A glutamate on one helix of the target stood out in the starting model, because both CDR2 and CDR3 of the nanobody binder converged on it. Nearby, another target helix presented a largely hydrophobic face. The target was a colicin D immunity protein domain-containing protein from Nitrospira sp.

Target sequence: MNYRTQLMKRIEALLSGQCSVEEFRENYYYYFLEEVPDDALDDDELYFFGDIQEMLDQTADDLDEEHRKHGWMSNEEYIAWVRKDLEAFLMGKYDPSGKEK

Starting nanobody: QVQLVESGGGLVQTGGSLRLSCAASGRTSDIGLSGWFRQAPGKEREFVSSIYRVPDLTFYANSVKGRFTISRDNAKNTVYLQMNSLKAEDTAVYYCAADDVASLDTDEPSVYDYWGQGTQVTVSS

Co-folded model of the target and the binder:
């Protein structure tokens, strides 16, 4: 099983509009945490795919000022953020130190 | 289960242009990465350009930046390489390549599972 390939396919489906953020939360979040072995990814991959998983916990359509102050984003903003993060990763410019702000 | 067929090669003078096409058939919805490589006689195959399906991101070898443009037409399952300002050093067999997913290190041939048979580009005086 190529776990990197399976994670990338799920991200591609989100960014191409083939699945919603809600579907992605069901399919990506669970898969990353429970199906991907700890040693299946190198450190850069682990940080990158993990960052995408962690931000789902701070993503919702129903945001108030308190959510925004703590870095929450809408589903639309999340998709844009994921696209930008993936582009950086594919270009070799991903910086995991920046994911915490 | 993907077949790739290159076309558009030929003989052209220095400074000229050619447009290569790579038509994909089979399970083309699975293609996440496409690329062009070239091989001159007596040399190893070298990276020319690559394009991701998602995101829409492109890469170029330094030797072709500004002269070559990779593009994709999803309706036709075809990837193109527009080659302008051609030089003698561009003479090679050009290969189209593809992979199922947006892999890293797109300049490495080993990343690509599918390959075309190649099309000859010859740039003369």
């Amino acid at each position: 099983m190529n776990y990197r390939t399976q994670l990338m396919k799920r991200i591609e489906a989100l960014l191409s509009g083939q699945c919603s953020v809600e579907e992605f939360r069901e399919n990506y979040y669970y898969y990353f945490l429970e199906e991907v072995p700890d040693d299946a990814l190198d450190d850069d991959e682990l940080y990158f795919f993990g960052d995408i998983q962690e931000m789902l916990d701070q993503t919702a359509d129903d945001l108030d000022e308190e959510h925004r102050k703590h870095g929450w984003m809408s589903n639309e903003e999340y998709i844009a953020w994921v696209r930008k993060d993936l582009e950086a990763f594919l270009m070799g410019k991903y910086d995991p130190s920046g994911k915490e702000k | 289960q993907v077949q790739l067929v290159e076309s558009g090669g030929g003989l052209v003078q220095t400074g000229g242009s050619l447009r290569l096409s790579c038509a994909a058939s089979g399970r083309t919805s699975d293609i996440g990465l496409s690329g062009w490589f070239r091989q001159a006689p007596g040399k190893e195959r070298e990276f020319v350009s690559s394009i991701y399906r998602v995101p829409d991101l492109t890469f170029y070898a330094n030797s072709v930046k500004g002269r070559f443009t990779i593009s994709r037409d999803n309706a036709k399952n075809t990837v193109y390489l527009q080659m302008n300002s051609l030089k003698a050093e561009d003479t090679a067999v050009y290969y189209c390549a593809a992979d199922d997913v947006a892999s890293l290190d797109t300049d490495e041939p080993s990343v690509y599972d599918y390959w075309g048979q190649g099309t000859q580009v010859t740039v003369s005086s």

That glutamate was Glu12, with each chain numbered sequentially rather than by an antibody scheme. All structures were predicted, and each outcome reflects a computed score for the interface, not a measurement. Every step edited the working design, meaning the best nanobody so far, and was compared with it.

## Step 1: G32S + L104R

In the starting binder, Gly32 of CDR1 had no steady contact, while Leu104 of CDR3 lay against target Phe89 and Leu90. With G32S + L104R, predicted binding was far stronger, and this became the working design.

Ser32 hydrogen-bonded to target Lys9 and Glu12. Arg104 kept the hydrophobic contacts and added salt bridges to target Asp42, Asp44 and Glu45. Arginine's long stem and charged tip plausibly suited this boundary between nonpolar and acidic surfaces, although either edit could have contributed.

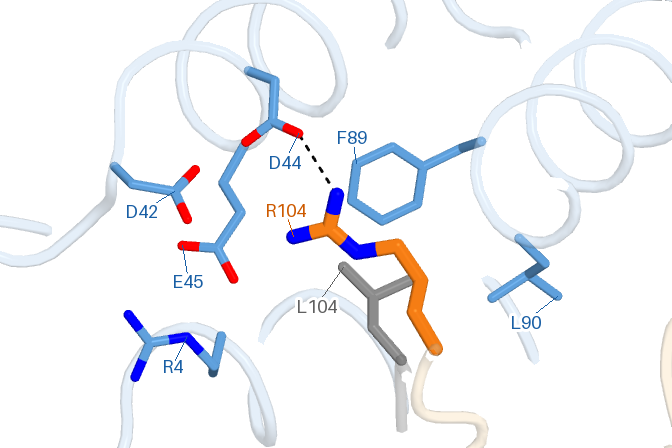
L104R is shown with the old side chain in gray, the new one in orange, and target residues including Asp42, Asp44, Glu45 and Phe89 in blue. Throughout, dashed lines are the polar contacts of just the one model drawn; the discussion ignores those that don't recur across predictions.

## Step 2: P55V + T106S

P55V + T106S replaced a CDR2 proline that touched target Leu86, Glu87 and Leu90, and a CDR3 threonine with no steady partner. The modelled interface improved, and both edits were kept.

Val55 touched target Leu86 and Glu87, while Ser106 remained unengaged. The backbone of binder Val54 gained a hydrogen bond to target Arg83, and binder Asp100 formed a salt bridge with target Lys9, which Ser32 released. Removing proline's rigid ring may have let CDR2 settle differently.

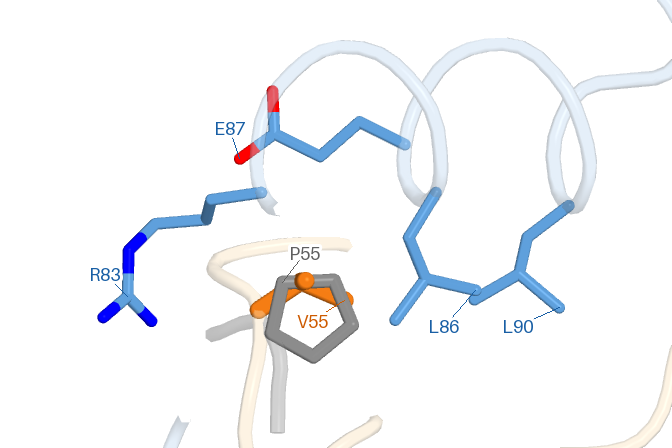
P55V is shown beside target Arg83, Leu86, Glu87 and Leu90.

## Step 3: S32R + R104V

Before S32R + R104V, Ser32 bonded to target Glu12 and Arg104 reached the target's acidic cluster of Asp42, Asp44 and Glu45. The variant ranked far lower and was discarded.

Arg32 formed a salt bridge with Glu12, but Val104 retained only target Phe89 and Leu90, and the binder shifted. Lost charge pairing, extra bulk in CDR1, or both may have been responsible.

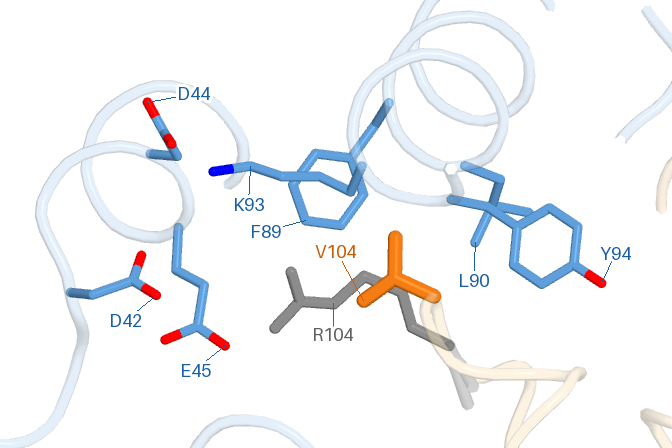
R104V appears with target Asp42, Asp44, Glu45, Phe89 and Leu90.

## Step 4: S103Y + R104K

S103Y + R104K changed a serine that grazed target Leu90 and the arginine at the acidic cluster. Predicted binding was essentially unchanged, so the working design stood.

Tyr103 rested on target Arg4. Lys104 kept salt bridges to target Asp42 and Asp44 and touched Glu45 and Phe89, suggesting that another long, positive side chain could do much of arginine's work.

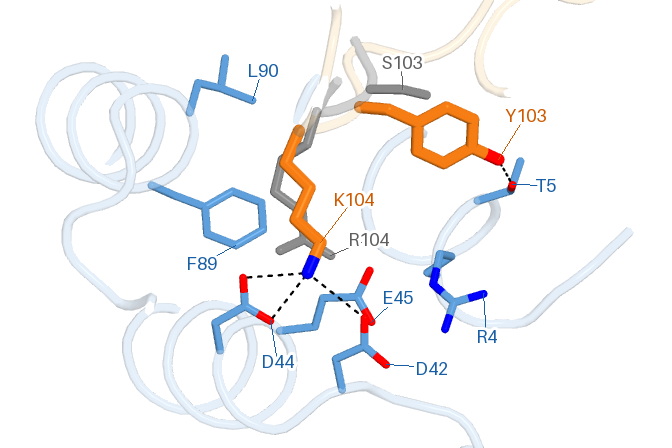
S103Y + R104K is drawn among target Arg4, Asp42, Asp44, Glu45 and Phe89.

## Step 5: V55L + R104N

Val55 sat against target Leu86 and Glu87, and Arg104 paired with the acidic cluster. The V55L + R104N variant scored far below the working design.

Leu55 kept valine's partners, whereas Asn104 touched only target Leu90. The binder also lost backbone hydrogen bonds to target Arg83 and Glu12 and the salt bridge to Lys9, despite gaining other contacts. Short, neutral asparagine probably replaced arginine poorly, though leucine may also have disturbed CDR2.

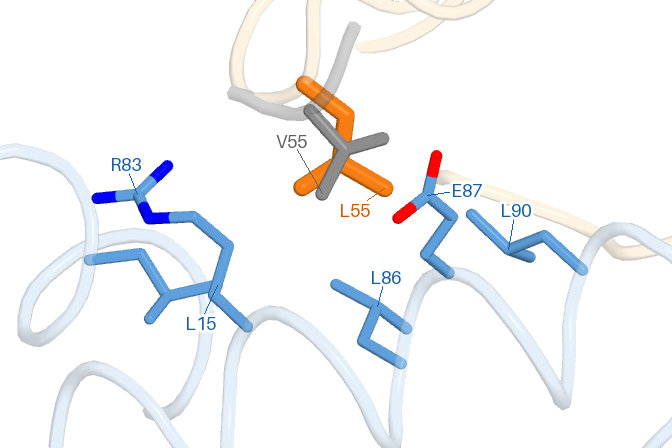
V55L is seen near target Leu15, Arg83, Leu86 and Glu87.

## Step 6: Y52R + A102Y

Y52R + A102Y replaced a tyrosine lying on target Leu90 and an alanine that touched target Met8 and bonded through its backbone to Glu12. Predicted binding was far weaker.

The binder could not be placed reliably, so its new contacts were unknown. Tyrosine may have been too large for alanine's space, or arginine may have been ill suited to the nonpolar surface.

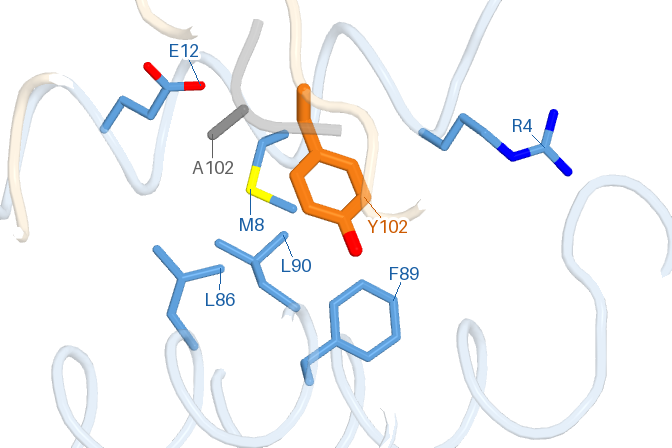
A102Y is laid onto the earlier design's pose, near target Met8, Glu12, Leu86, Phe89 and Leu90.

## Step 7: D100E + R104F

Both residues changed by D100E + R104F had formed salt bridges, Asp100 with target Lys9 and Arg104 with the acidic cluster. The modelled interface deteriorated sharply.

Glu100 only brushed target Glu12. Phe104 nestled among target Met8, Glu45, Phe49, Phe89, Leu90 and Lys93, but this broad packing apparently failed to repay the loss of charge pairing at both positions.

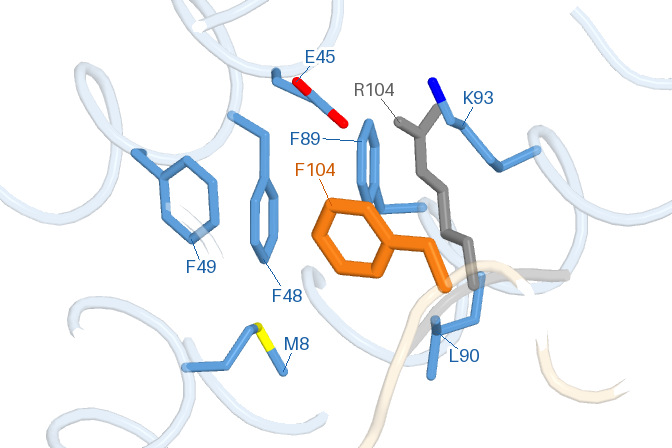
R104F is shown amid target Met8, Glu45, Phe49, Phe89, Leu90 and Lys93.

## Step 8: A102S + R104L

A102S + R104L altered the alanine beside target Met8 and Glu12 and removed the arginine from the acidic cluster. The variant ranked about level with the working design and was not adopted.

Leu104 kept only target Phe89 and Leu90. Ser102 preserved alanine's contacts and added a side-chain hydrogen bond to Glu12, while binder Val54 regained target Leu15. These gains may have offset the missing salt bridges.

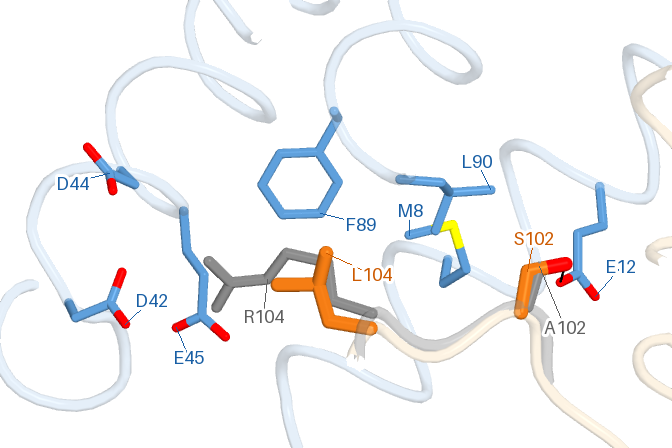
A102S + R104L appears with target Met8, Glu12, Glu45, Phe89 and Leu90.

## Step 9: V54F + F59M

In CDR2, Val54 touched target Glu12 and bonded through its backbone to Arg83, while Phe59 rested on target Met91. V54F + F59M left predicted binding about the same and was not kept.

Phe54 retained valine's contacts and reached target Ser16, and Met59 still met Met91. Both positions seemed to tolerate a different hydrophobic shape.

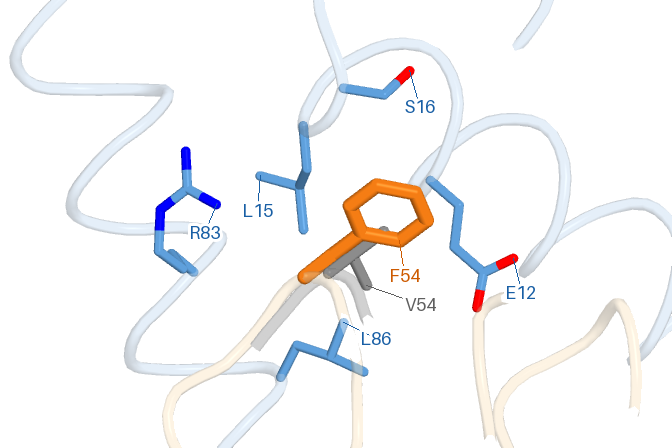
V54F is drawn beside target Glu12, Leu15, Ser16 and Arg83.

## Step 10: V101D + R104S

V101D + R104S replaced a valine lying against target Thr5 and Met8, along with the arginine at the acidic cluster. The result was inferior by the score.

Asp101 formed a salt bridge with target Arg4 and a hydrogen bond with Thr5, but left Met8. Ser104 scarcely reached target Arg4, and binder Asp100 lost its salt bridge to target Lys9. The new polar contacts apparently counted for less than those surrendered.

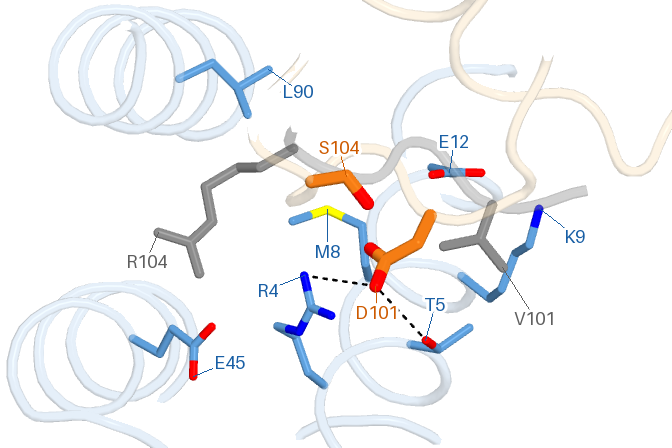
V101D + R104S is shown with target Arg4, Thr5, Met8, Lys9 and Glu45.

## Step 11: L57Y + A102R

Leu57 covered target Glu87, Leu90 and Met91, and Ala102 sat by target Met8 and Glu12. With L57Y + A102R, the design ranked far lower.

No dependable arrangement of the complex emerged. As in step 6, crowding at binder position 102 was a plausible cause, but the accompanying edit could not be excluded.

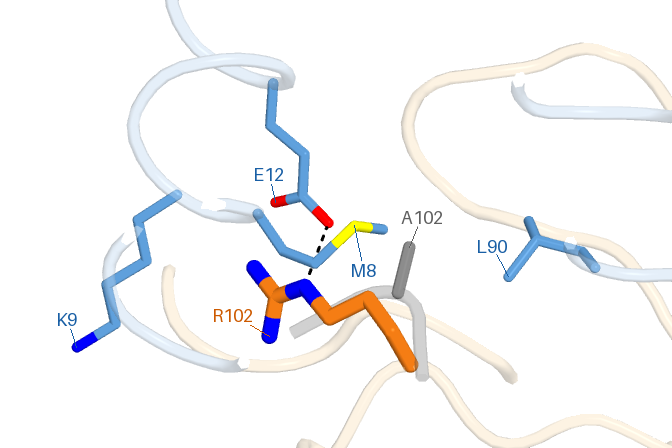
A102R is pictured near target Met8, Lys9, Glu12 and Leu90.

## Step 12: R104L + S106T

R104L + S106T restored two starting residues, replacing the arginine at the acidic cluster and a serine with no steady contact. Predicted binding became much weaker.

Leu104 touched only target Leu90, and Thr106 had no lasting partner. The contrast with step 8, which shared R104L, suggested that Ser102 had compensated there, that Thr106 carried an indirect cost here, or both.

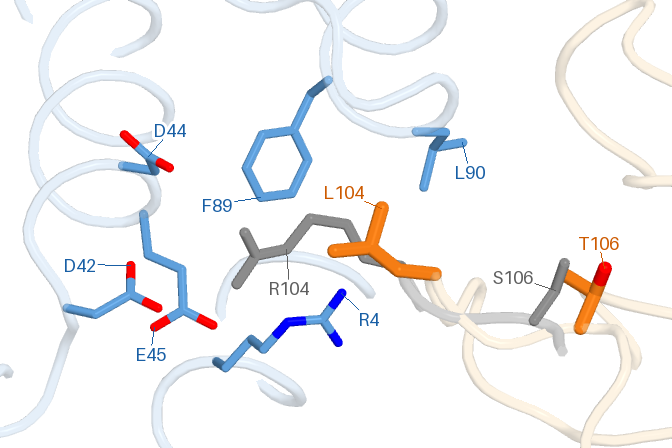
R104L + S106T is drawn with target Asp42, Asp44, Glu45, Phe89 and Leu90.

## Step 13: V55Y + R104Y

V55Y + R104Y put tyrosines in place of the valine on target Leu86 and Glu87 and the arginine at the acidic cluster. This variant scored far below the working design.

Its placement was too uncertain for contacts to be read. Since a ring had fitted at position 104 in step 7, bulk at position 55 may have compounded the loss of positive charge.

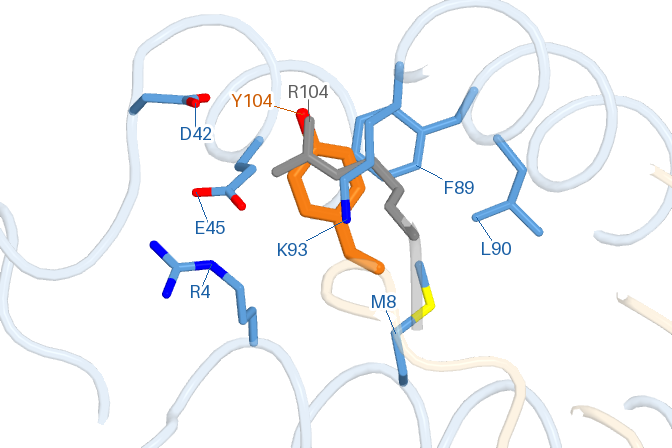
R104Y is shown near target Met8, Asp42, Glu45, Phe89 and Leu90.

## Step 14: A102S + R104F

A102S + R104F again changed the alanine at target Met8 and Glu12 and the arginine at the acidic cluster. The modelled interface deteriorated.

Ser102 added a hydrogen bond to Glu12 but lost Met8, and Phe104 packed as broadly as in step 7. The setback was smaller than in that step, perhaps because Ser102 helped or because Asp100 was retained. In neither setting did aromatic packing appear to replace the salt bridges.

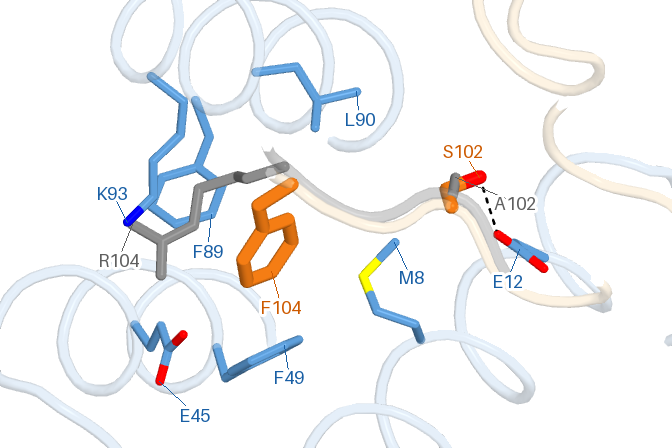
A102S + R104F appears among target Met8, Glu12, Phe49, Phe89 and Leu90.

## Step 15: D99E + S103V

Binder Asp99 had no steady target contact, and Ser103 merely grazed target Leu90. D99E + S103V proved superior by the score and became the working design.

Glu99 likewise had no partner, and Val103 still only grazed Leu90. Elsewhere, binder Val54 regained target Leu15 and binder Leu57 lost target Glu87. These contacts did not clearly explain the gain; an effect on the shape of CDR3 was one possibility.

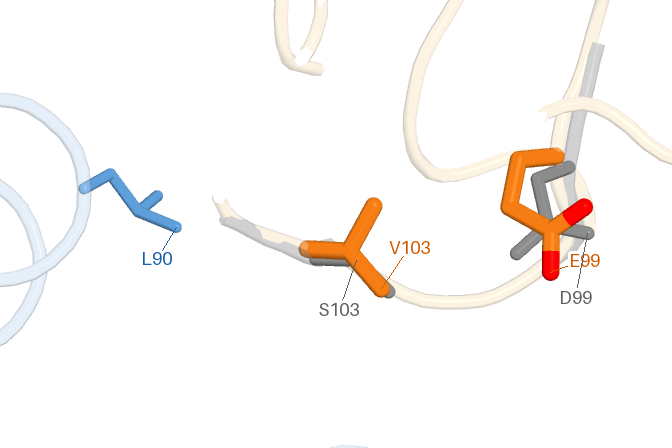
D99E + S103V is shown with target Leu90.

## Step 16: V54Y + V55K

V54Y + V55K replaced adjacent valines, the first contacting target Glu12, Leu15 and Arg83, the second target Leu86 and Glu87. Predicted binding was far weaker than for the new working design.

The model gave no trustworthy placement. Phenylalanine had been tolerated at position 54, so suspicion fell more on Lys55, a long, charged residue at a partly nonpolar contact, although tyrosine's hydroxyl could also have mattered.

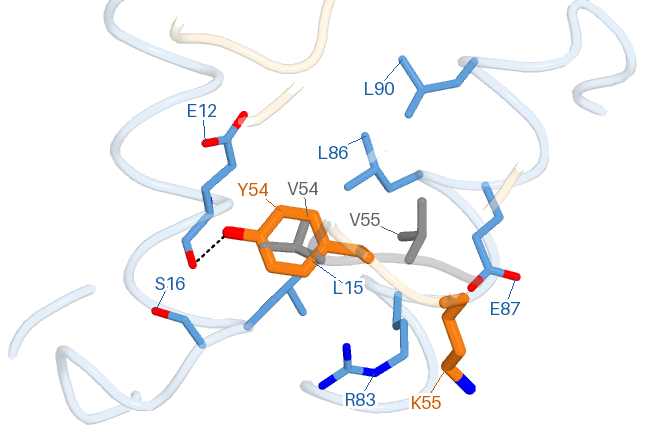
V54Y + V55K is drawn near target Glu12, Leu15, Arg83, Leu86 and Glu87.

## Step 17: V55T + L57A

Before V55T + L57A, Val55 lay on target Leu86 and Glu87, and Leu57 on target Leu90 and Met91. The edited design ranked lower.

Thr55, similar to valine in shape, kept the same partners, but Ala57 made only glancing contact with target Glu87. Lost hydrophobic packing was a likely cost, with threonine's polarity possibly adding to it.

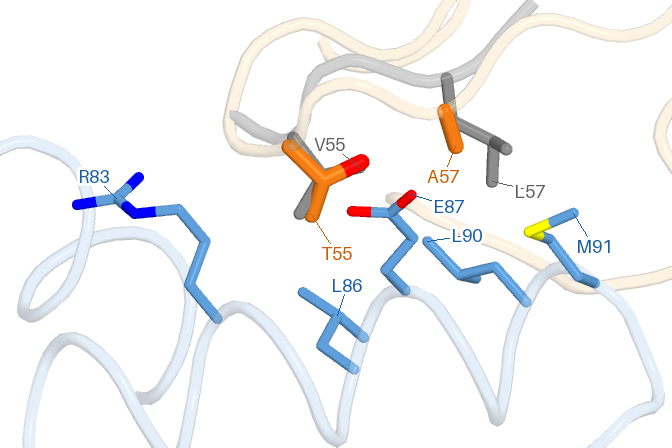
V55T + L57A is seen beside target Leu86, Glu87, Leu90 and Met91.

## Step 18: F59Y + R104N

F59Y + R104N changed the phenylalanine on target Met91 and the arginine spanning the acidic cluster and target Phe89 and Leu90. The pair scored below the working design.

Tyr59 only skimmed target Leu90 and Met91. Asn104 touched Leu90 and hydrogen-bonded to target Arg4 and the backbone of Phe89. These bonds probably could not make up for the lost salt bridges and looser packing.

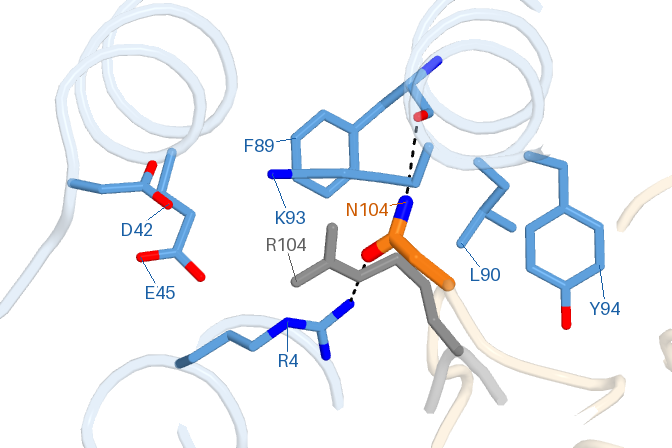
R104N is shown with target Arg4, Asp42, Glu45, Phe89 and Leu90.

## Step 19: V54I + L57I

V54I + L57I exchanged the valine at target Glu12, Leu15 and Arg83 and the leucine at target Leu90 and Met91. The modelled interface held roughly steady, and the working design was retained.

Ile54 kept target Leu15 and the backbone bond to Arg83, trading Glu12 for Ser16. Ile57 kept leucine's partners and added target Glu87. Similar aliphatic side chains seemed to serve about equally well.

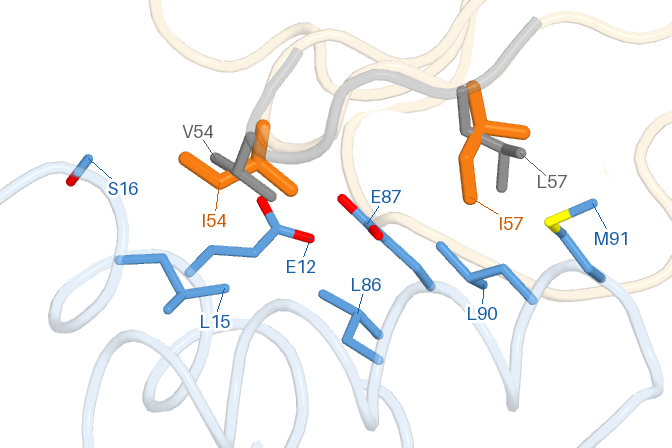
V54I + L57I appears with target Leu15, Ser16, Glu87, Leu90 and Met91.

## The resulting design

The best design was the one from step 15, carrying G32S + P55V + D99E + S103V + L104R + T106S. It ranked far higher than the starting nanobody, and its interface was predicted with confidence.

Final nanobody: QVQLVESGGGLVQTGGSLRLSCAASGRTSDISLSGWFRQAPGKEREFVSSIYRVVDLTFYANSVKGRFTISRDNAKNTVYLQMNSLKAEDTAVYYCAAEDVAVRDSDEPSVYDYWGQGTQVTVSS

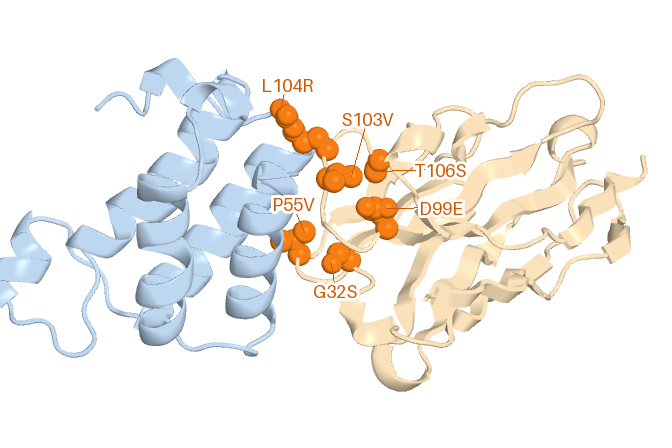
The whole final complex is shown with the target in pale blue, the binder in pale orange, and side chains that differ from the start as orange spheres.

The predictions favored a long, positive side chain at binder position 104, able to lie along target Phe89 and Leu90 and reach Asp42, Asp44 and Glu45. Arginine filled this role, and a variant with lysine ranked similarly. Every variant that put a neutral residue in its place ranked lower, except leucine paired with Ser102.

Around target Glu12, the favored arrangement was polar: a hydrogen bond from binder Ser32, a salt bridge from Arg53 and a backbone bond from a small residue at 102, alanine or serine. Nearby, binder Asp100 paired with target Lys9, and binder Val101 covered target Thr5 and Met8.

Along the target surface formed by Leu15, Leu86, Leu90 and Met91, the models favored hydrophobic packing from CDR2. This came from Tyr52, a compact valine at 55, leucine or isoleucine at 57, and phenylalanine or methionine at 59. Position 54 accepted valine, isoleucine or phenylalanine while its backbone bonded to target Arg83.

Because edits always came in pairs, these preferences remain inferences. Within that limit, the predictions argued against bulky residues at binder position 102, large or charged ones at 55, trimming 57 to alanine, and giving up the positive charge at 104.